Matching a minibinder to a mixed aromatic and polar surface

A surface that mixes aromatic rings and aliphatic side chains with charged groups poses a problem of compromise: a binder has to cover the nonpolar parts without stranding polar atoms away from water. Such a site, formed from strands and loops, lies on a ricin B lectin domain-containing protein from Rhizophagus clarus. The structures and binding outcomes described here are all computer predictions, not measurements.

The target sequence is: MKFNFLLLLLTSLIAVTLSQQRLDTSKIQSYSNGLFWTSVGGVRLVLKGVDWRFTYYNESSVLISPSEISPPGNYVQYNGPEKQLSIVNITNTVDFPPQVLWEIRPSPLKIYPPLFYICIKFDPSMCATAVETGIVIANSVNDERQFWIFDKS

The starting design, a 64-residue minibinder, is: MKKEELTEEEKQYALDYLYVFYILYKPGGYSLEEIIKKAGNSEPLKDYPDAEFLKKIFKEKFLN

In silico complex, binder last:
């Protein structure tokens, strides 16, 4: 099969154009171990993550959704202390349960890249924590496993 | 007291920080100006240039 440089150039241009159109999603990367959030097989950490969408709900809460695999209405849910996160489908959006409401705030560390906590809204001392390839919610105690990087796709 | 110039490292930090605020607040209907002010008033950027400068570099990097 002959190699076609024009096809490679066209493919590269398309990728750049698509990348520039996605300013409302990001990957979520663990600062402590470099792994990424995925929604495949549960909310957990993998080498190649997926894109996430954030929807600001009221003045103080964020909904977190996988951008690629679901219609509107799929959200990351808190399931209790030290338990894995899950994706739930909520079709009635009049009132969101508190378990799908998050607060994203900067860490106190001013180092590159910018680091953030991802915490449950109704108890912001409880934050997403990398534990090997899992993500659990635990008390925030200035722990590198609780620092997250929002990467552009 | 605000910085008047940024090193390339500081500029990259500010841009990536502003990006996070943009993805969080833009869907809620906040204007770019409001988003830039929110980020610029937060602790990590409190010593950085004012909102007009931050908006300029953000637009150049991400929005044209």

The binder lays its first helix across the site, from target Y112 and P114 at one end to F54 and Y56 at the other, with further contacts from its loops and third helix. Each variant is compared with the working design, the best found up to that point.

With G to I at position 40, predicted binding goes down. Neither residue makes steady contact with the target from this spot in the second helix, so the contacts offer no explanation. A branched side chain may fit the binder's own fold less well. G40 stays.

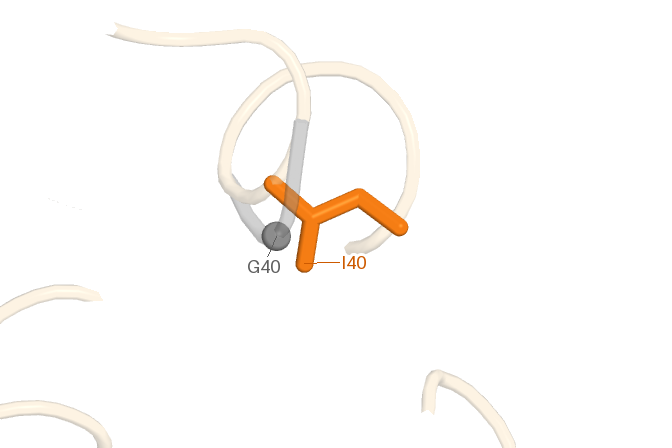
G to I at position 40, with no target residue near enough to draw; close-ups show the old side chain in gray, the new in orange and target residues in blue. Dashes in these pictures mark polar contacts in a single prediction; the text goes by what most predictions agree on, which may be fewer bonds.

Binding after Q to K at position 12 is predicted to be stronger. Both residues pack against target Y112 from the first helix. Lysine offers a longer methylene chain and a positive charge, either of which could suit the face of an aromatic ring. K12 enters the working design.

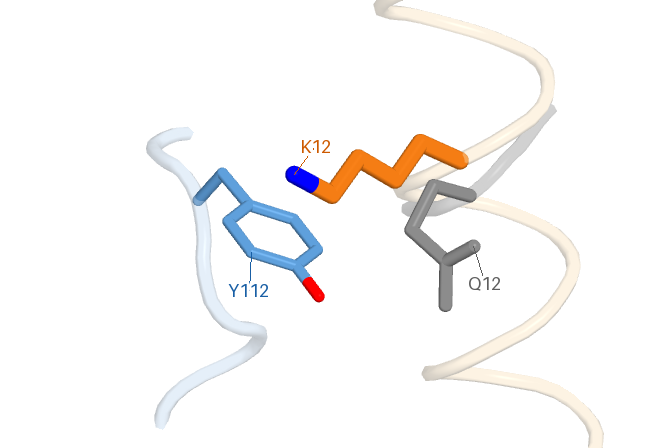
Q to K at position 12, beside target Y112.

Y to F at position 13 probably makes binding far looser, according to the calculation. The ring, on the first helix, lies against target I111, Y112 and P114 with or without its hydroxyl. The unchanged contacts leave the loss unexplained, though the hydroxyl may help by keeping a polar edge toward water. Y13 is retained.

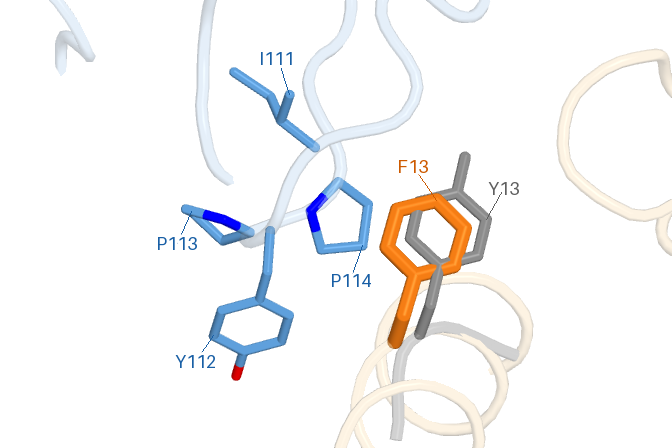
Y to F at position 13, with target I111, Y112, P113 and P114.

Once L to P at position 63 is made, the binder is expected to grip the target more loosely. The leucine only grazes target L23. Proline gives up that touch, and binder Y22 also loses its packing on L23. Lacking an amide hydrogen, proline may unsettle the end of the third helix. Leucine stays.

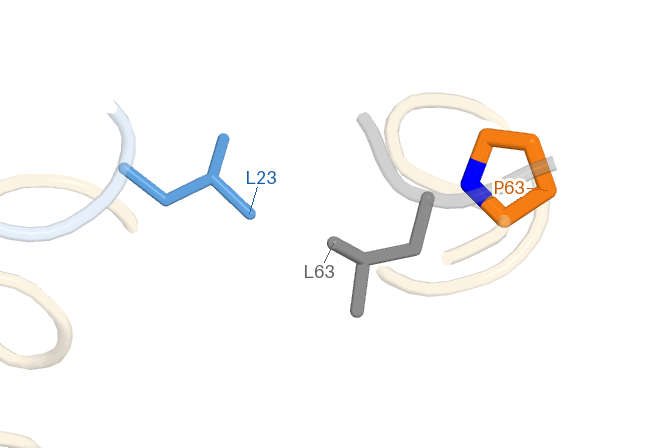
L to P at position 63, near target L23.

Judged against the working design, Y to F at position 48 confers greatly diminished predicted binding. This loop position has no steady target contact in either form, but the hydrogen bond from binder Y25 to target Y56 disappears. The effect seems indirect, perhaps reflecting a role for the hydroxyl within the binder. Y48 remains.

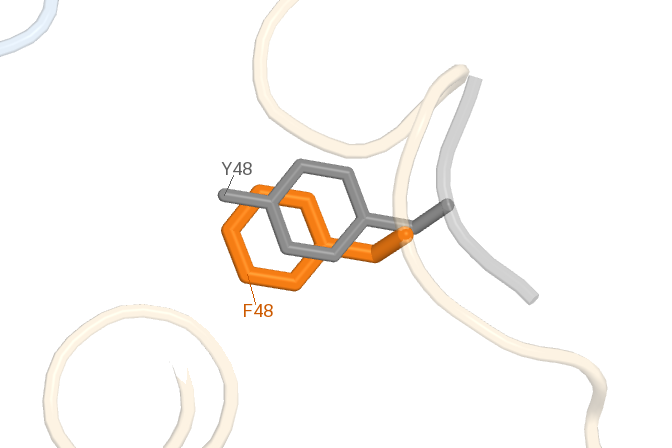
Y to F at position 48, with no target residue near enough to draw.

As a result of D to F at position 16, computed affinity decreases sharply. The aspartate, on the first helix, hydrogen bonds to target Y112 and packs against Y112 and P114. With phenylalanine, the binder cannot be placed reliably at all. A bulky ring unable to make that hydrogen bond is plausibly a poor substitute, and D16 is kept.

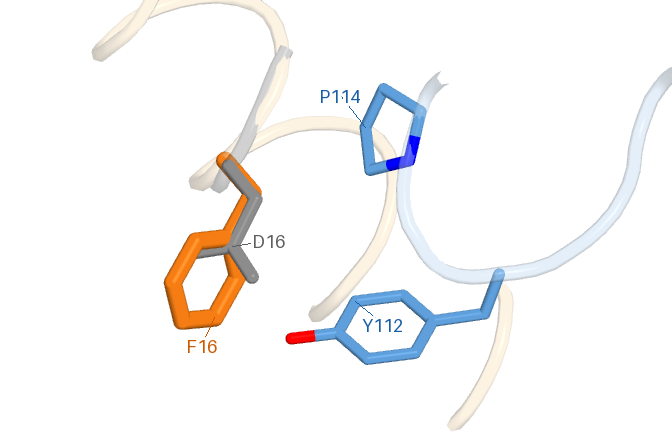
D to F at position 16, laid onto the earlier design's pose, with target Y112 and P114.

With K to I at position 12, predicted binding goes down steeply. Isoleucine still packs on target Y112, as glutamine and lysine do. The order of the three suggests that contact alone is insufficient: a flexible chain with a polar tip, preferably positive, seems to suit this ring better than a branched hydrocarbon. K12 stands.

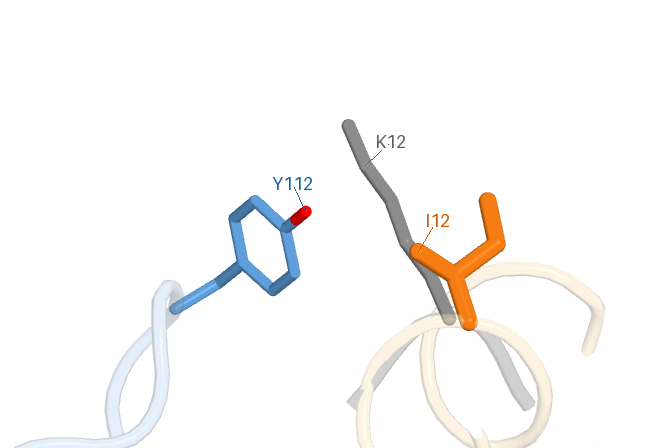
K to I at position 12, beside target Y112.

Binding after Y to F at position 19 is computed to be stronger. The tyrosine, on the first helix, hydrogen bonds to the backbone of target T25 and packs on K152. Phenylalanine forfeits the bond but packs on target L23 and S26 as well as K152, while binder L24 gains contact with target Y56. A hydrogen bond must repay the cost of taking its partners out of water, and here closer nonpolar packing appears to be worth more. F19 is carried forward.

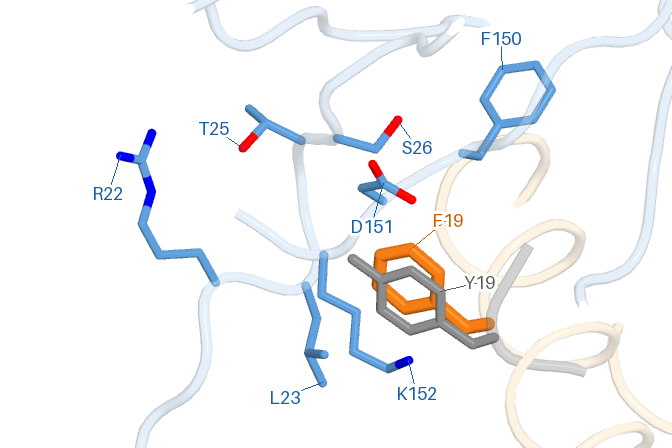
Y to F at position 19, among target R22, L23, T25, S26, F150, D151 and K152.

Y to F at position 30 probably tightens binding, according to the calculation. In the working design this loop tyrosine only brushes target E59, whereas phenylalanine packs on target Y56. Meanwhile, binder L24 loses its contact with Y56 and binder Y25 loses its hydrogen bond to it. Ring-to-ring packing may outweigh both, which also suggests that losing this bond does not by itself explain the result at position 48. F30 joins the working design.

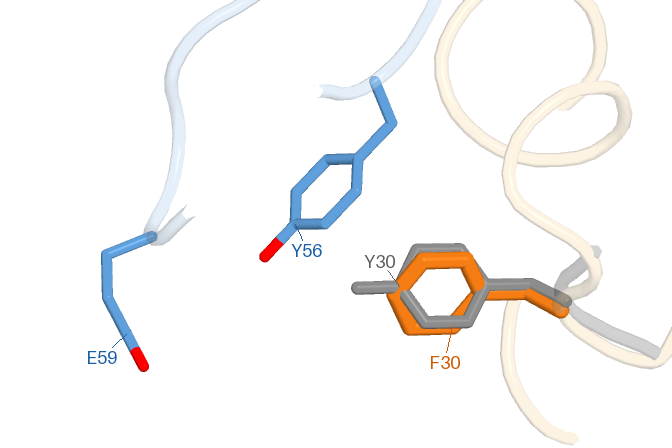
Y to F at position 30, with target Y56 and E59.

Once S to Q at position 42 is made, the binder is predicted to hold the target more loosely. Serine makes no steady contact from this loop. Glutamine reaches target P106, and binder F21 gains packing on target F116, but binder P44 loses its own contact with P106. The longer side chain may simply displace a better-placed neighbor. S42 stays.

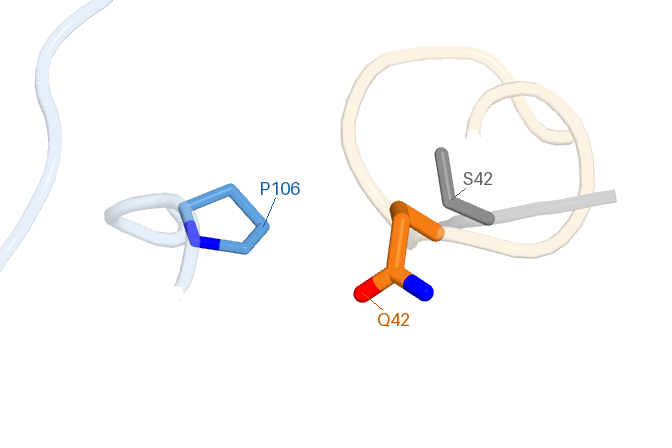
S to Q at position 42, near target P106.

Relative to the working design, E to S at position 4 confers no appreciable change in predicted binding. Neither residue engages the target from this loop near the amino terminus, consistent with a charge that matters little to recognition. E4 is left in place.

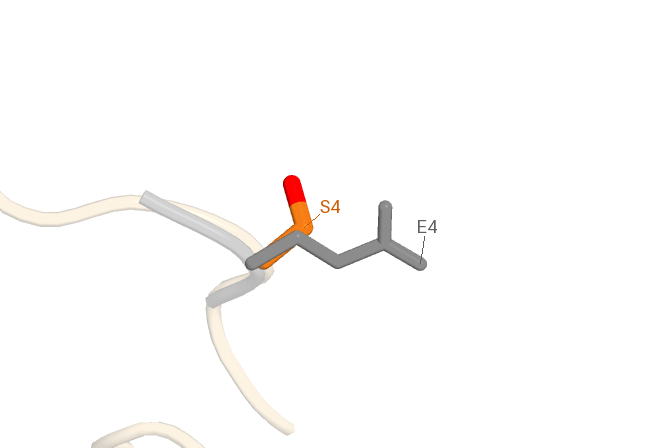
E to S at position 4, with no target residue near enough to draw.

Following K to E at position 61, computed affinity roughly holds. The substitution reverses a charge on the third helix, but neither side chain has a steady partner on the target. The working design keeps K61.

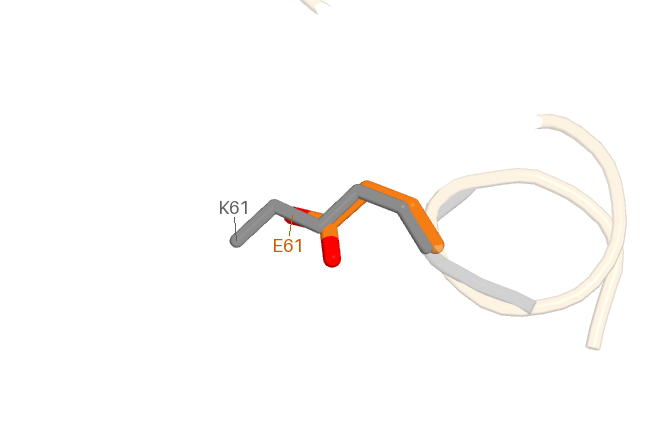
K to E at position 61, with no target residue near enough to draw.

With V to D at position 20, predicted binding drops heavily. Valine sits in the middle of the first helix against target F116 and F150, and the aspartate variant has no dependable bound arrangement. Burying a carboxylate against these rings would strip it of water without supplying a partner, a likely reason for the loss. V20 remains.

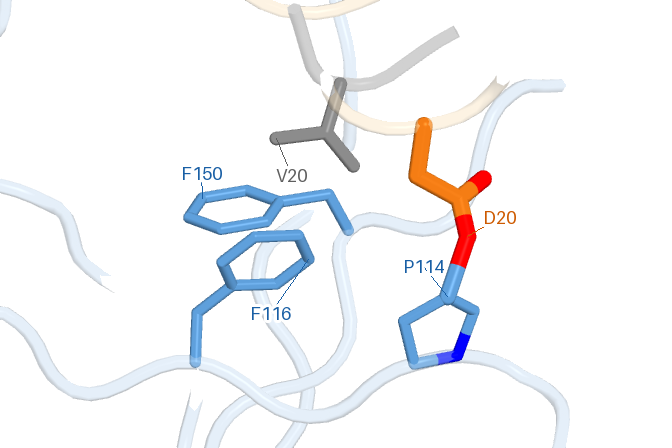
V to D at position 20, with target P114, F116 and F150.

Binding after E to P at position 43 is expected to be much weaker. The loop glutamate makes only a glancing contact with target K110, and proline has no steady contact. Elsewhere, binder P44 leaves target P106 and binder I23 leaves target F150, although binder F21 gains contact with F116. Proline's restricted backbone may reshape the loop and disturb how the helix is seated. E43 is retained.

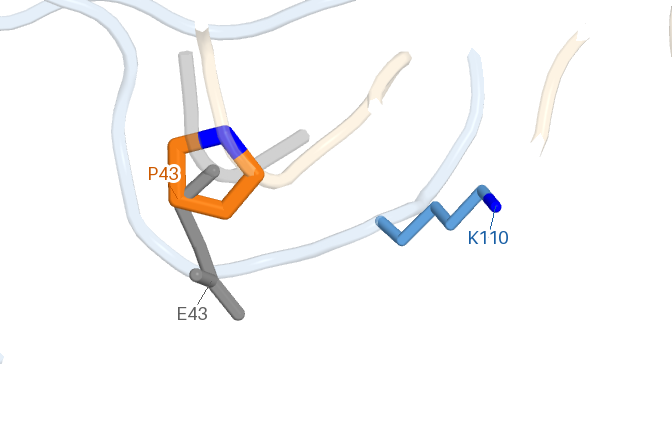
E to P at position 43, near target K110.

Y to M at position 22 probably loosens binding greatly, by the same calculation. The tyrosine packs on target L23 from the first helix, while methionine scarcely reaches it, and the binder shifts on the target. Binder F19 and F62 both lose L23, F62 also loses target K152, and binder Y13 picks up target K110. The ring seems to support an aromatic cluster around L23 that a flexible chain cannot maintain. Y22 stays.

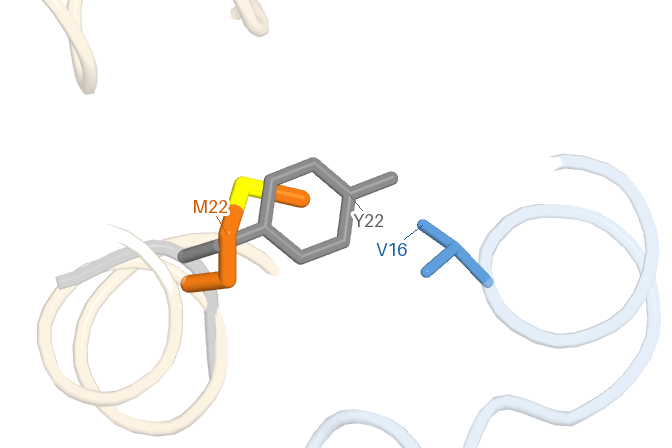
Y to M at position 22, with the old binder laid onto the new pose and target V16 drawn.

Once P to Q at position 44 is made, the binder is predicted to grip about as tightly as the working design. Glutamine preserves this loop's packing on target P106 and adds a hydrogen bond to the backbone of target S107, while binder F21 gains contact with F116. The additions may be offset by the loss of proline's rigidity. P44 is kept.

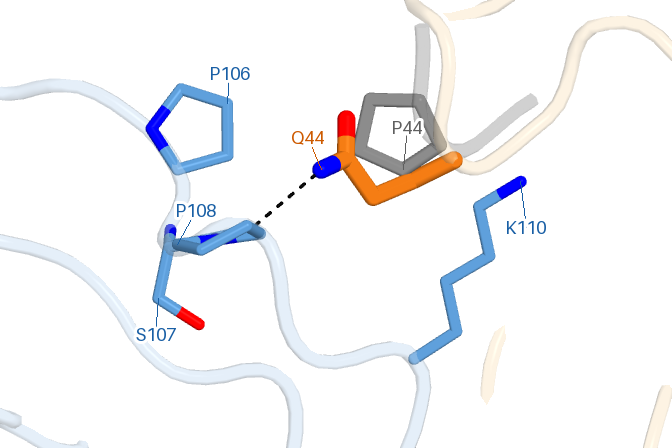
P to Q at position 44, with target P106, S107, P108 and K110.

Judged against the working design, I to F at position 23 confers far poorer predicted binding. Isoleucine, on the first helix, fits against target D24, F54 and F150. With phenylalanine, no credible placement of the binder emerges. Both residues are hydrophobic, so size and shape are the likely difficulty. I23 remains.

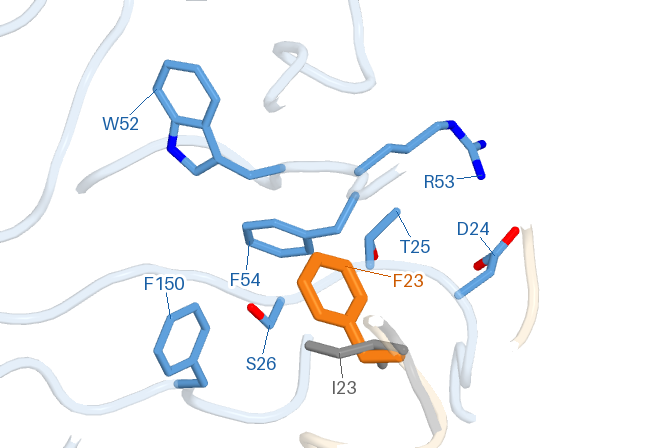
I to F at position 23, laid onto the earlier design's pose, with target D24, T25, S26, W52, R53, F54 and F150.

The best design overall combines Q to K at position 12, Y to F at position 19 and Y to F at position 30. It is predicted to bind far better than the starting design, and its interface is modelled with confidence.

Its sequence is: MKKEELTEEEKKYALDYLFVFYILYKPGGFSLEEIIKKAGNSEPLKDYPDAEFLKKIFKEKFLN

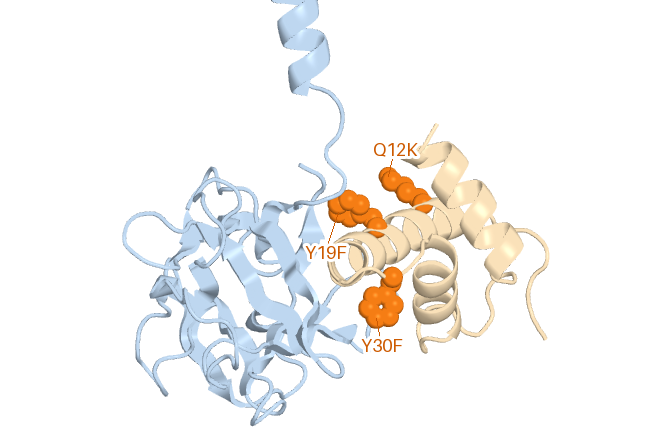
The final complex, with the target in pale blue, the binder in pale orange and side chains that differ from the start as orange spheres.

For this target, the predictions favor a helix with compact hydrophobic residues at its center: binder V20 against target F116 and F150, and binder I23 against F54 and F150. Around target Y112 they favor a flexible cation at binder position 12, tyrosine at 13 and aspartate at 16, which hydrogen bonds to Y112 and forms a salt bridge with target K152. Target L23 is best met by rings, with F19 and Y22 alongside the binder's F62, and target Y56 by phenylalanine at 30. Binder Y17, L24 and Y25 also line the interface, though no variant tests them. Position 44 covers target P106 about equally well with proline or glutamine.

The predictions disfavor a negative charge at binder position 20, a bulky ring at 16 or 23, isoleucine at 12, methionine at 22, glutamine at 42 and proline at 43 or 63. Tyrosine hydroxyls need individual judgment, since removal is favored at 19 and 30 but costly at 13 and 48. Distance from the target is no guarantee of freedom either: positions 4 and 61 tolerate the substitutions tried, whereas G40 and Y48 are better left as they are.